# Shaping a nanobody against ribosomal protein uL23

An arginine, charged at its tip but greasy along its stem, stands out on one face of the target, large ribosomal subunit protein uL23 from Picrophilus torridus.

Target sequence: MDYIISPIVTEKTTLMMEKENKITFLVNRKATKEAIKNEVEARFNVKVAKVNMMIAKNGKKAIVTLAKDFSAEEVGGRMGIF

The binder is a nanobody with this starting sequence: QVQLVESGGGLVQAGGSLRLSCGASGTGFSIIAMGWYRQASGKQRELVASITFFGDTEYADSVKGRFTISRDNAKNTVYLQMNSLKPEDTAVYYCKADVFLDDEDYDYWGQGTQVTVSS

Co-folded model of the target and the binder:
Amino acid sequence: MDYIISPIVTEKTTLMMEKENKITFLVNRKATKEAIKNEVEARFNVKVAKVNMMIAKNGKKAIVTLAKDFSAEEVGGRMGIF
Amino acid sequence: QVQLVESGGGLVQAGGSLRLSCGASGTGFSIIAMGWYRQASGKQRELVASITFFGDTEYADSVKGRFTISRDNAKNTVYLQMNSLKPEDTAVYYCKADVFLDDEDYDYWGQGTQVTVSS
Repeated sequence: MDYIISPIVTEKTTLMMEKENKITFLVNRKATKEAIKNEVEARFNVKVAKVNMMIAKNGKKAIVTLAKDFSAEEVGGRMGIF
Repeated sequence: QVQLVESGGGLVQAGGSLRLSCGASGTGFSIIAMGWYRQASGKQRELVASITFFGDTEYADSVKGRFTISRDNAKNTVYLQMNSLKPEDTAVYYCKADVFLDDEDYDYWGQGTQVTVSS
């Protein structure tokens, strides 16, 4: 099930990847925290420590914190956003 | 803030091939999806192909098996490989980008590139 639509890449979210080990996604309105955690872990072979959800006009924003042994910057590189 | 630049159109004989490119430039935006639309003279603009960030594609029935859409996320660029071209593929081809900017969605369109397929 594909709930993640795209990464959200801005100056702020890039700093969050560098400083806080967080990746921000635009996600389907129907997505739950558990669904996002499972999809991120499956897609990127990482562990997720926390998911925060926020409402956006075209769905939801999910701020995903990776477990300390995994790098949000590495995941960003694999998505090709750098 | 977002600018789309198309290239690759032109005149080609039926059965030939063309490759269209469209690059998105600017800052502060995230591309949700990109695609190609076309408009033949006297007709409405129609979807040809689209592709999401993670590579999910959609094609018009009339181009399935002949056209292939792809994207390079690092360059914010989408490509349309057009093979086995037919005279009915003649149209102005427009690049479209669905963009997330400032917590809102926007549609950006290119200026269009003419594709002419002679019999």

The arginine is target R43. Residues are numbered sequentially along each chain, with no antibody scheme, and CDR1, CDR2 and CDR3 are the nanobody's variable loops. All structures and outcomes here come from computational prediction rather than measurement.

Each trial alters the working design, the best one so far. At first this is the starting nanobody, which cannot be placed on the target with confidence.

## Trial 1

Problem: What happens when the binder changes from I to Q at position 31 in CDR1 and from D to R at position 103 in CDR3?

Solution: The pair ranks lower and is dropped. One change adds polarity and the other reverses a charge, but neither design has a reliable pose, and the two effects cannot be separated.

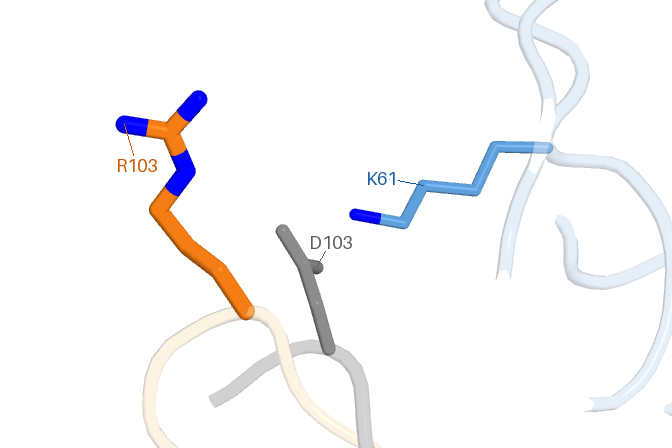
D to R at position 103 is shown with target K61, with the old side chain gray, the new one orange and the target residue blue. Here and below, any dashes link polar atoms that lie close in one sampled model; the text goes by what most predictions agree on, which may be fewer bonds.

## Trial 2

Problem: How does the binder respond to F to Y at position 54 in CDR2?

Solution: Predicted affinity is lower, so F54 stays. Tyrosine adds a polar hydroxyl to the ring, but with both poses uncertain, no contact explains the loss.

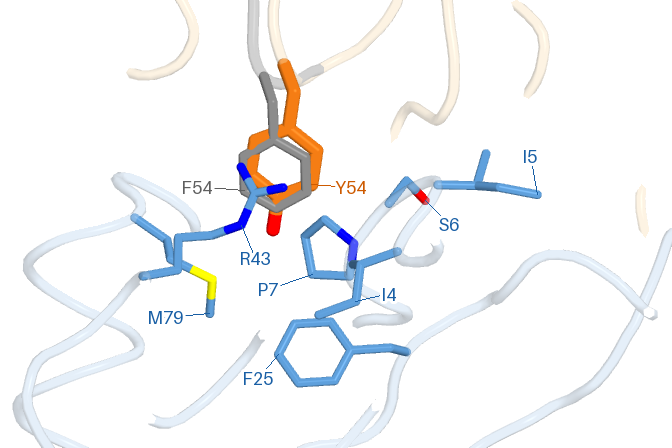
F to Y at position 54 is shown with target residues including I4, P7, F25 and R43.

## Trial 3

Problem: Next door in CDR2, what does F to W at position 53 do?

Solution: The predicted effect is negative, and the starting design stands. The larger ring leaves the binder without a dependable placement, so the cause is unclear.

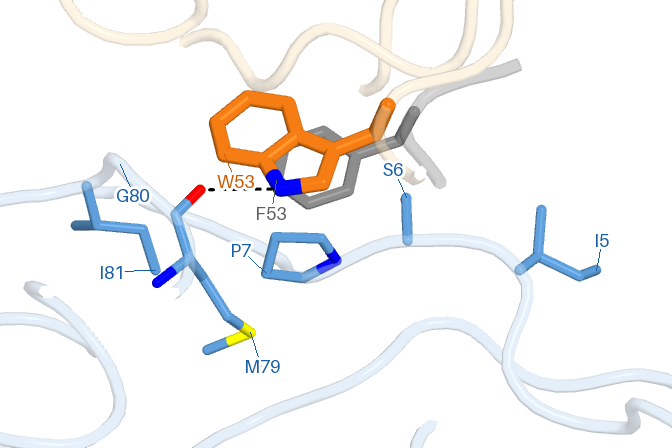
F to W at position 53 appears with target residues including S6, P7, M79 and I81.

## Trial 4

Problem: What does the same change do in CDR3, as F to W at position 100?

Solution: It ranks higher and gives a new working design. A credible pose now emerges, with binder W100 resting against target I8, L26, A56 and K61. Its broad double ring plausibly spans these aliphatic side chains and the lysine's stem better than a single ring can.

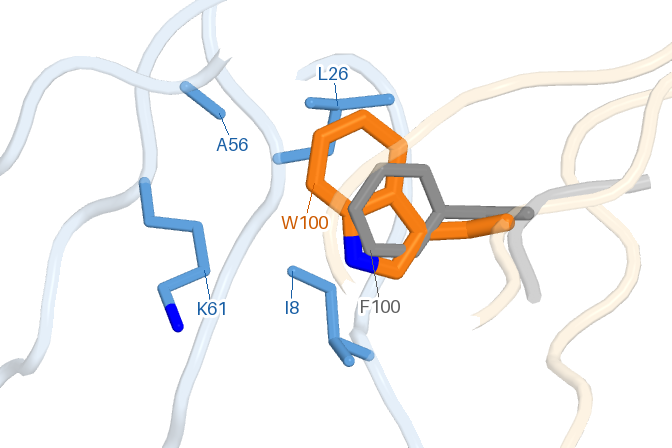
F to W at position 100 is shown with target I8, L26, A56 and K61.

## Trial 5

Problem: How does a branched aliphatic side chain fare there, with W to I at position 100?

Solution: Predicted affinity is lower, and W100 is kept. Tryptophan lies against the target patch around I8 and L26, whereas the isoleucine variant cannot be placed reliably. Isoleucine probably offers too little surface to anchor the loop.

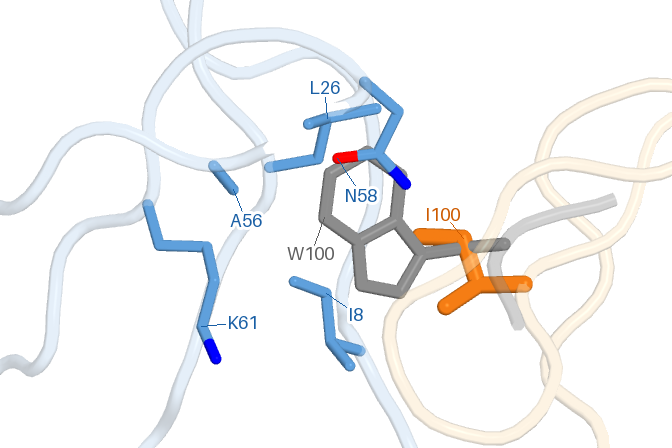
W to I at position 100 is shown with target I8, L26, A56, N58 and K61.

## Trial 6

Problem: Back in CDR2, what follows from F to N at position 54?

Solution: The variant ranks far lower and is discarded. Binder F54 nestles among target I4, I5, P7, R43 and M79, and with asparagine the pose becomes uncertain. A small polar amide seems a poor match for these mostly nonpolar surroundings.

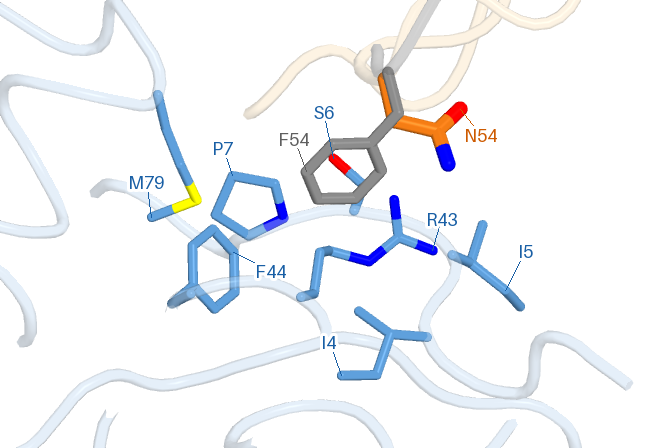
F to N at position 54 is overlaid on the earlier design's pose, with target residues including I4, P7, R43 and M79.

## Trial 7

Problem: What is the effect of D to P at position 105 in CDR3?

Solution: The predicted effect is positive, and P105 joins the working design. Aspartate hydrogen-bonds to target N58, while proline packs against that loop residue. Binder F53 also gains contact with target I81, although binder S30 and E104 lose their packing against target I8 and K57, respectively. Proline's restricted backbone may hold CDR3 in a shape that more than repays these losses.

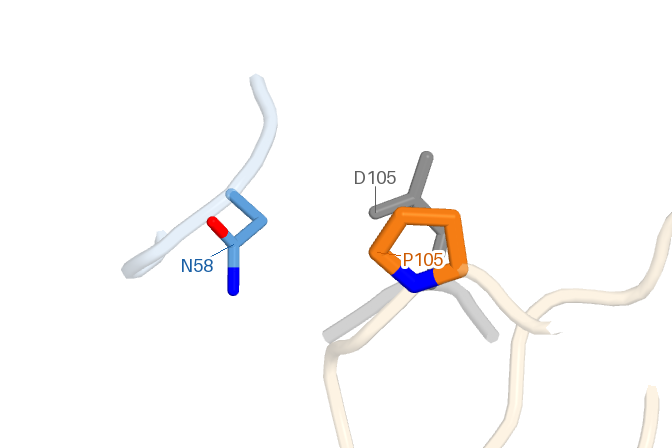
D to P at position 105 is shown with target N58.

## Trial 8

Problem: What comes of combining A to S at position 33 in CDR1 with T to K at position 52 in CDR2?

Solution: Predicted affinity is higher, and both changes are carried forward. Neither position touches the target consistently before or after, so contacts do not explain the gain. An indirect effect on loop shape is possible, but neither change can be credited alone.

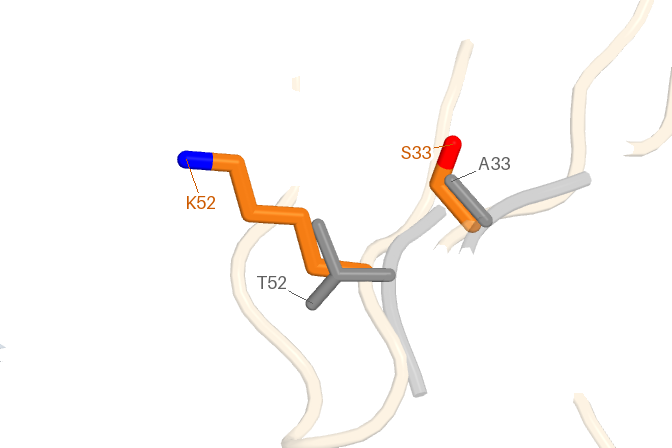
A to S at position 33 and T to K at position 52 are shown, with no target residue near enough to draw.

## Trial 9

Problem: With those changes in place, what does reverting W to F at position 100 in CDR3 do?

Solution: The reversion ranks lower, so tryptophan remains. Binder W100 now lies against target I8, L26, N58 and G59, and phenylalanine keeps only I8 and L26. A new salt bridge between binder E104 and target K57 apparently fails to make up for the smaller ring.

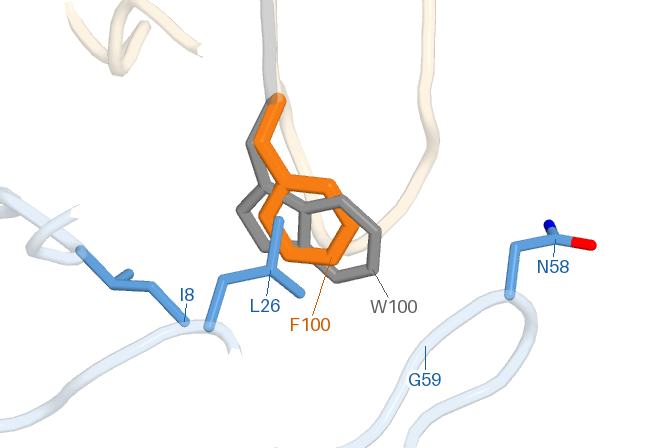
W to F at position 100 appears with target I8, L26, N58 and G59.

## Trial 10

Problem: How does W to I at position 100 fare in this newer working design?

Solution: Predicted affinity is far lower, and the change is dropped. Isoleucine touches target N58 but gives up I8, L26 and G59. Binder E104 again pairs with target K57, yet the lost hydrophobic packing seems to matter much more.

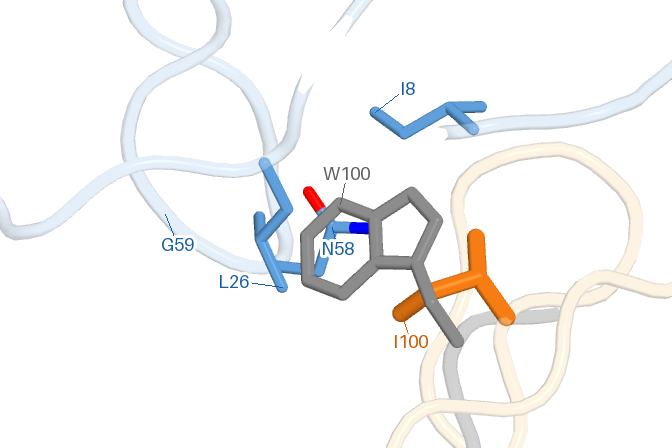
W to I at position 100 appears with target I8, L26, N58 and G59.

## Trial 11

Problem: What does another CDR3 proline bring, through D to P at position 103?

Solution: The predicted effect is negative, so D103 stays. Aspartate forms a salt bridge with target K61, whereas proline only grazes target N58. Binder D102 picks up the pairing with that lysine, so the loss may reflect a less favorable bridge or an awkwardly constrained backbone.

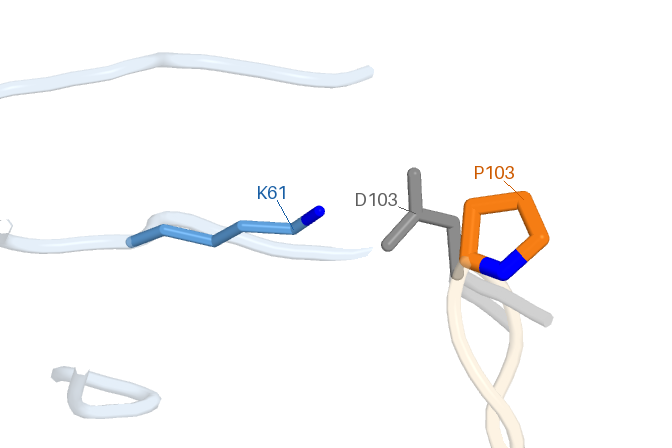
D to P at position 103 is shown with target K61.

## Trial 12

Problem: What happens when a side-chain branch moves, with L to I at position 101 in CDR3?

Solution: The variant ranks about the same, and the working design keeps L101. Neither isomer makes lasting contact with the target, which fits the neutral result.

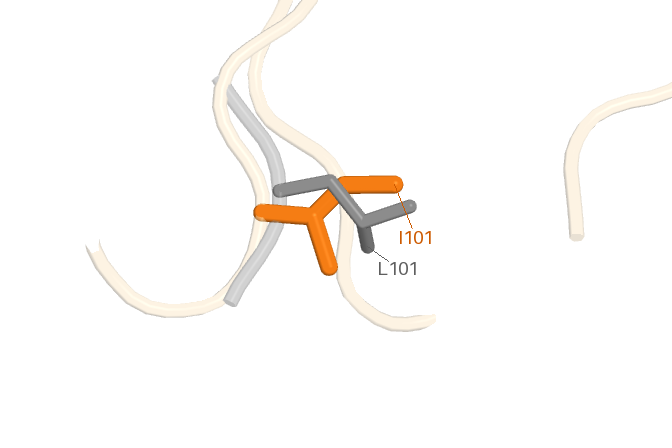
L to I at position 101 is shown, with no target residue near enough to draw.

## Trial 13

Problem: How does lengthening an acidic side chain, D to E at position 56 in CDR2, affect the binder?

Solution: Predicted affinity is essentially unchanged, and D56 remains. Both side chains put a negative charge near target D2, so any repulsion presumably persists.

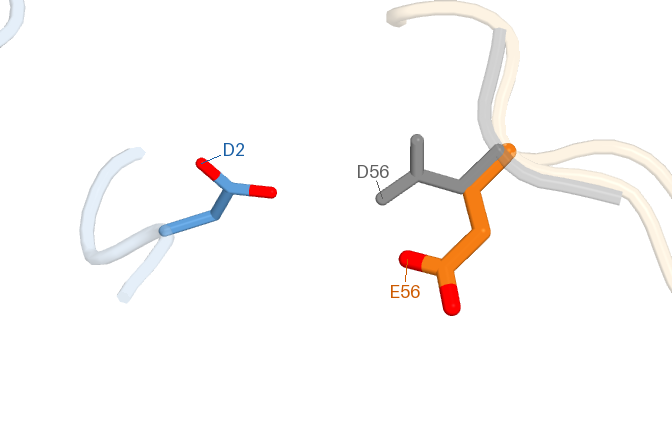
D to E at position 56 is shown with target D2.

## Trial 14

Problem: What is the result of W to L at position 100 in CDR3?

Solution: It ranks far lower and is set aside. Leucine retains target I8 but loses L26, N58 and G59, while binder E104 gains packing and a salt bridge with target K57. Together with the isoleucine and phenylalanine results, this suggests that the patch rewards a broad, flat ring beyond simple hydrophobicity.

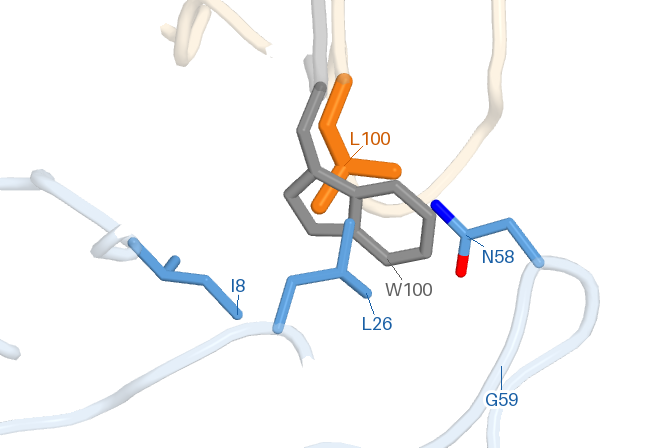
W to L at position 100 appears with target I8, L26, N58 and G59.

## Trial 15

Problem: In CDR1, what does S to G at position 30 do?

Solution: The predicted effect is strongly negative, so S30 is retained. Serine hydrogen-bonds to the backbone of target V9, while glycine merely brushes target P7. Both the missing bond and glycine's extra flexibility could loosen the loop's hold.

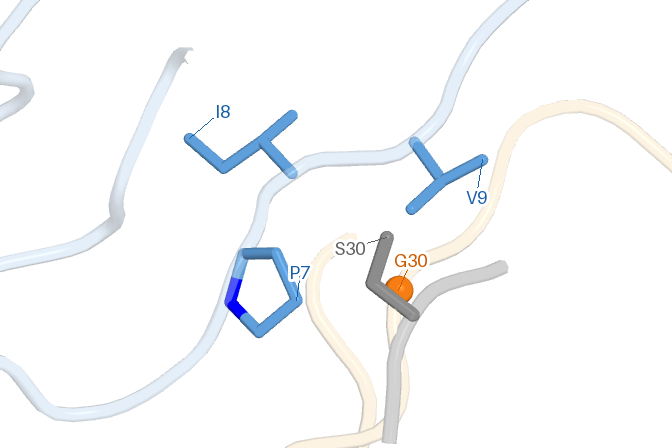
S to G at position 30 is shown with target P7, I8 and V9.

## Trial 16

Problem: How does the binder fare with F to M at position 29 in CDR1 plus F to D at position 54 in CDR2?

Solution: Predicted affinity is far lower, and neither change is kept. Beforehand, binder F29 only skims target V9, while F54 sits among target I4, I5, P7, R43, F44 and M79. Afterward there is no trustworthy pose. Placing a charge in that greasy pocket is the likelier cause, although this trial does not isolate it.

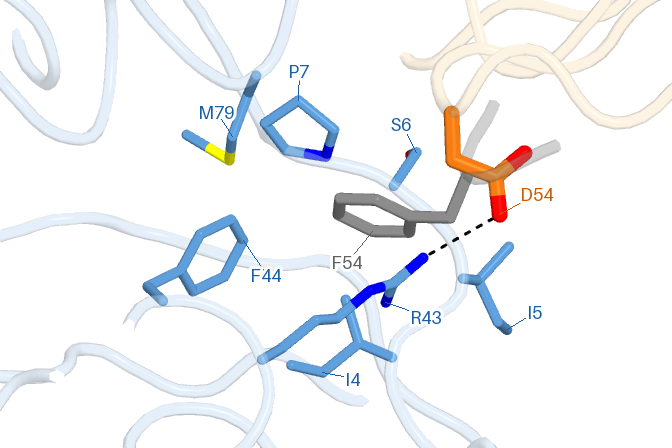
F to D at position 54 is shown with target residues including I4, P7, R43, F44 and M79.

## Trial 17

Problem: What about two leucines, I to L at position 32 in CDR1 and F to L at position 54 in CDR2?

Solution: The pair ranks far lower and is dropped. Binder L32 keeps isoleucine's contact with target L26 and adds target I5. Binder L54, however, reaches only I4 and R43 of the target pocket, and binder W100 loses target G59. An underfilled pocket is a reasonable explanation, but position 32 may contribute.

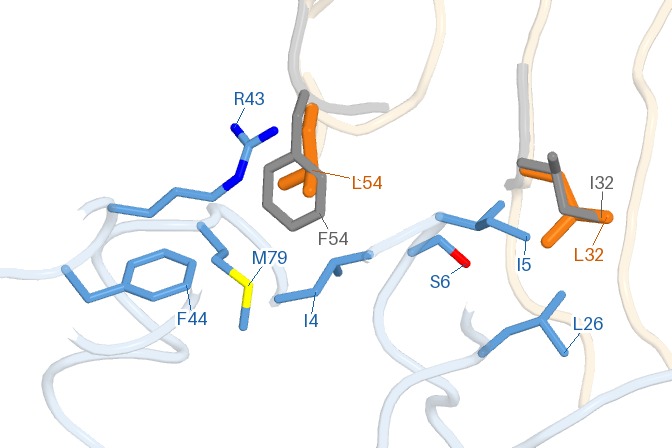
I to L at position 32 and F to L at position 54 appear with target residues including I4, I5, L26 and R43.

## Trial 18

Problem: What does I to S at position 32 in CDR1 do by itself?

Solution: Predicted affinity is much lower, and I32 stays. Isoleucine leans on target L26, whereas serine makes only glancing contact with target I5 and S6. Binder F54 also loses target I5 and P7, though binder E104 gains a hydrogen bond to target N58. Isoleucine may therefore both cover the target strand and help seat CDR2.

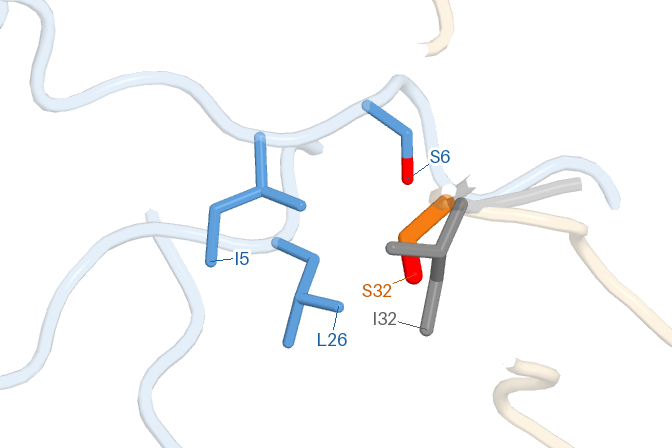
I to S at position 32 is shown with target I5, S6 and L26.

## The final design

The best design overall is the one from trial 8: QVQLVESGGGLVQAGGSLRLSCGASGTGFSIISMGWYRQASGKQRELVASIKFFGDTEYADSVKGRFTISRDNAKNTVYLQMNSLKPEDTAVYYCKADVWLDDEPYDYWGQGTQVTVSS

It carries A to S at position 33, T to K at position 52, F to W at position 100 and D to P at position 105. It ranks far higher than the start, and its predicted interface is moderately confident.

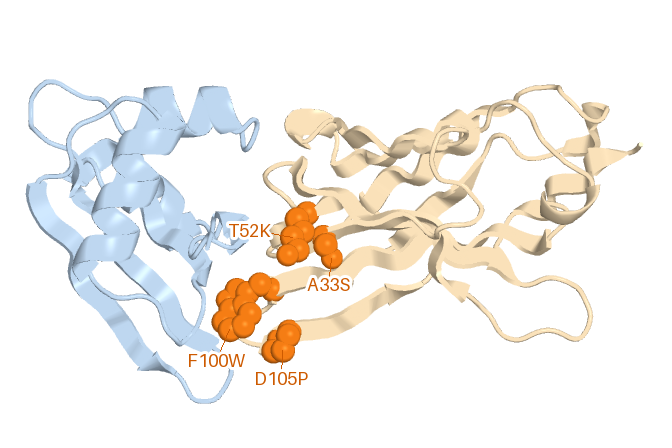
The whole final complex is shown with the target pale blue, the binder pale orange and side chains that differ from the start as orange spheres.

## What this target wants from a binder

The predictions favor two aromatic anchors on the binder. Tryptophan at position 100 covers target I8, L26, N58 and G59, and phenylalanine at position 54 fills the pocket of target I4, I5, P7, R43, F44 and M79. Binder F53 extends the packing over target S6, P7, M79 and I81, and a hydrophobic isoleucine at binder position 32 meets target L26.

Around this core, they favor serine at position 30 to bond with the backbone of target V9, aspartate at 103 to pair with target K61, and proline at 105 against target N58. Binder S33 and K52 are favored as a pair, without steady target contact. Binder framework residues N73 and A74 hydrogen-bond to the backbone of target M79 and G80, respectively, though no trial tests them.

The predictions argue against smaller side chains at binder position 100, especially aliphatic ones, and against polar replacements at 32 or 54. They also disfavor tryptophan at 53, glycine at 30 and proline at 103.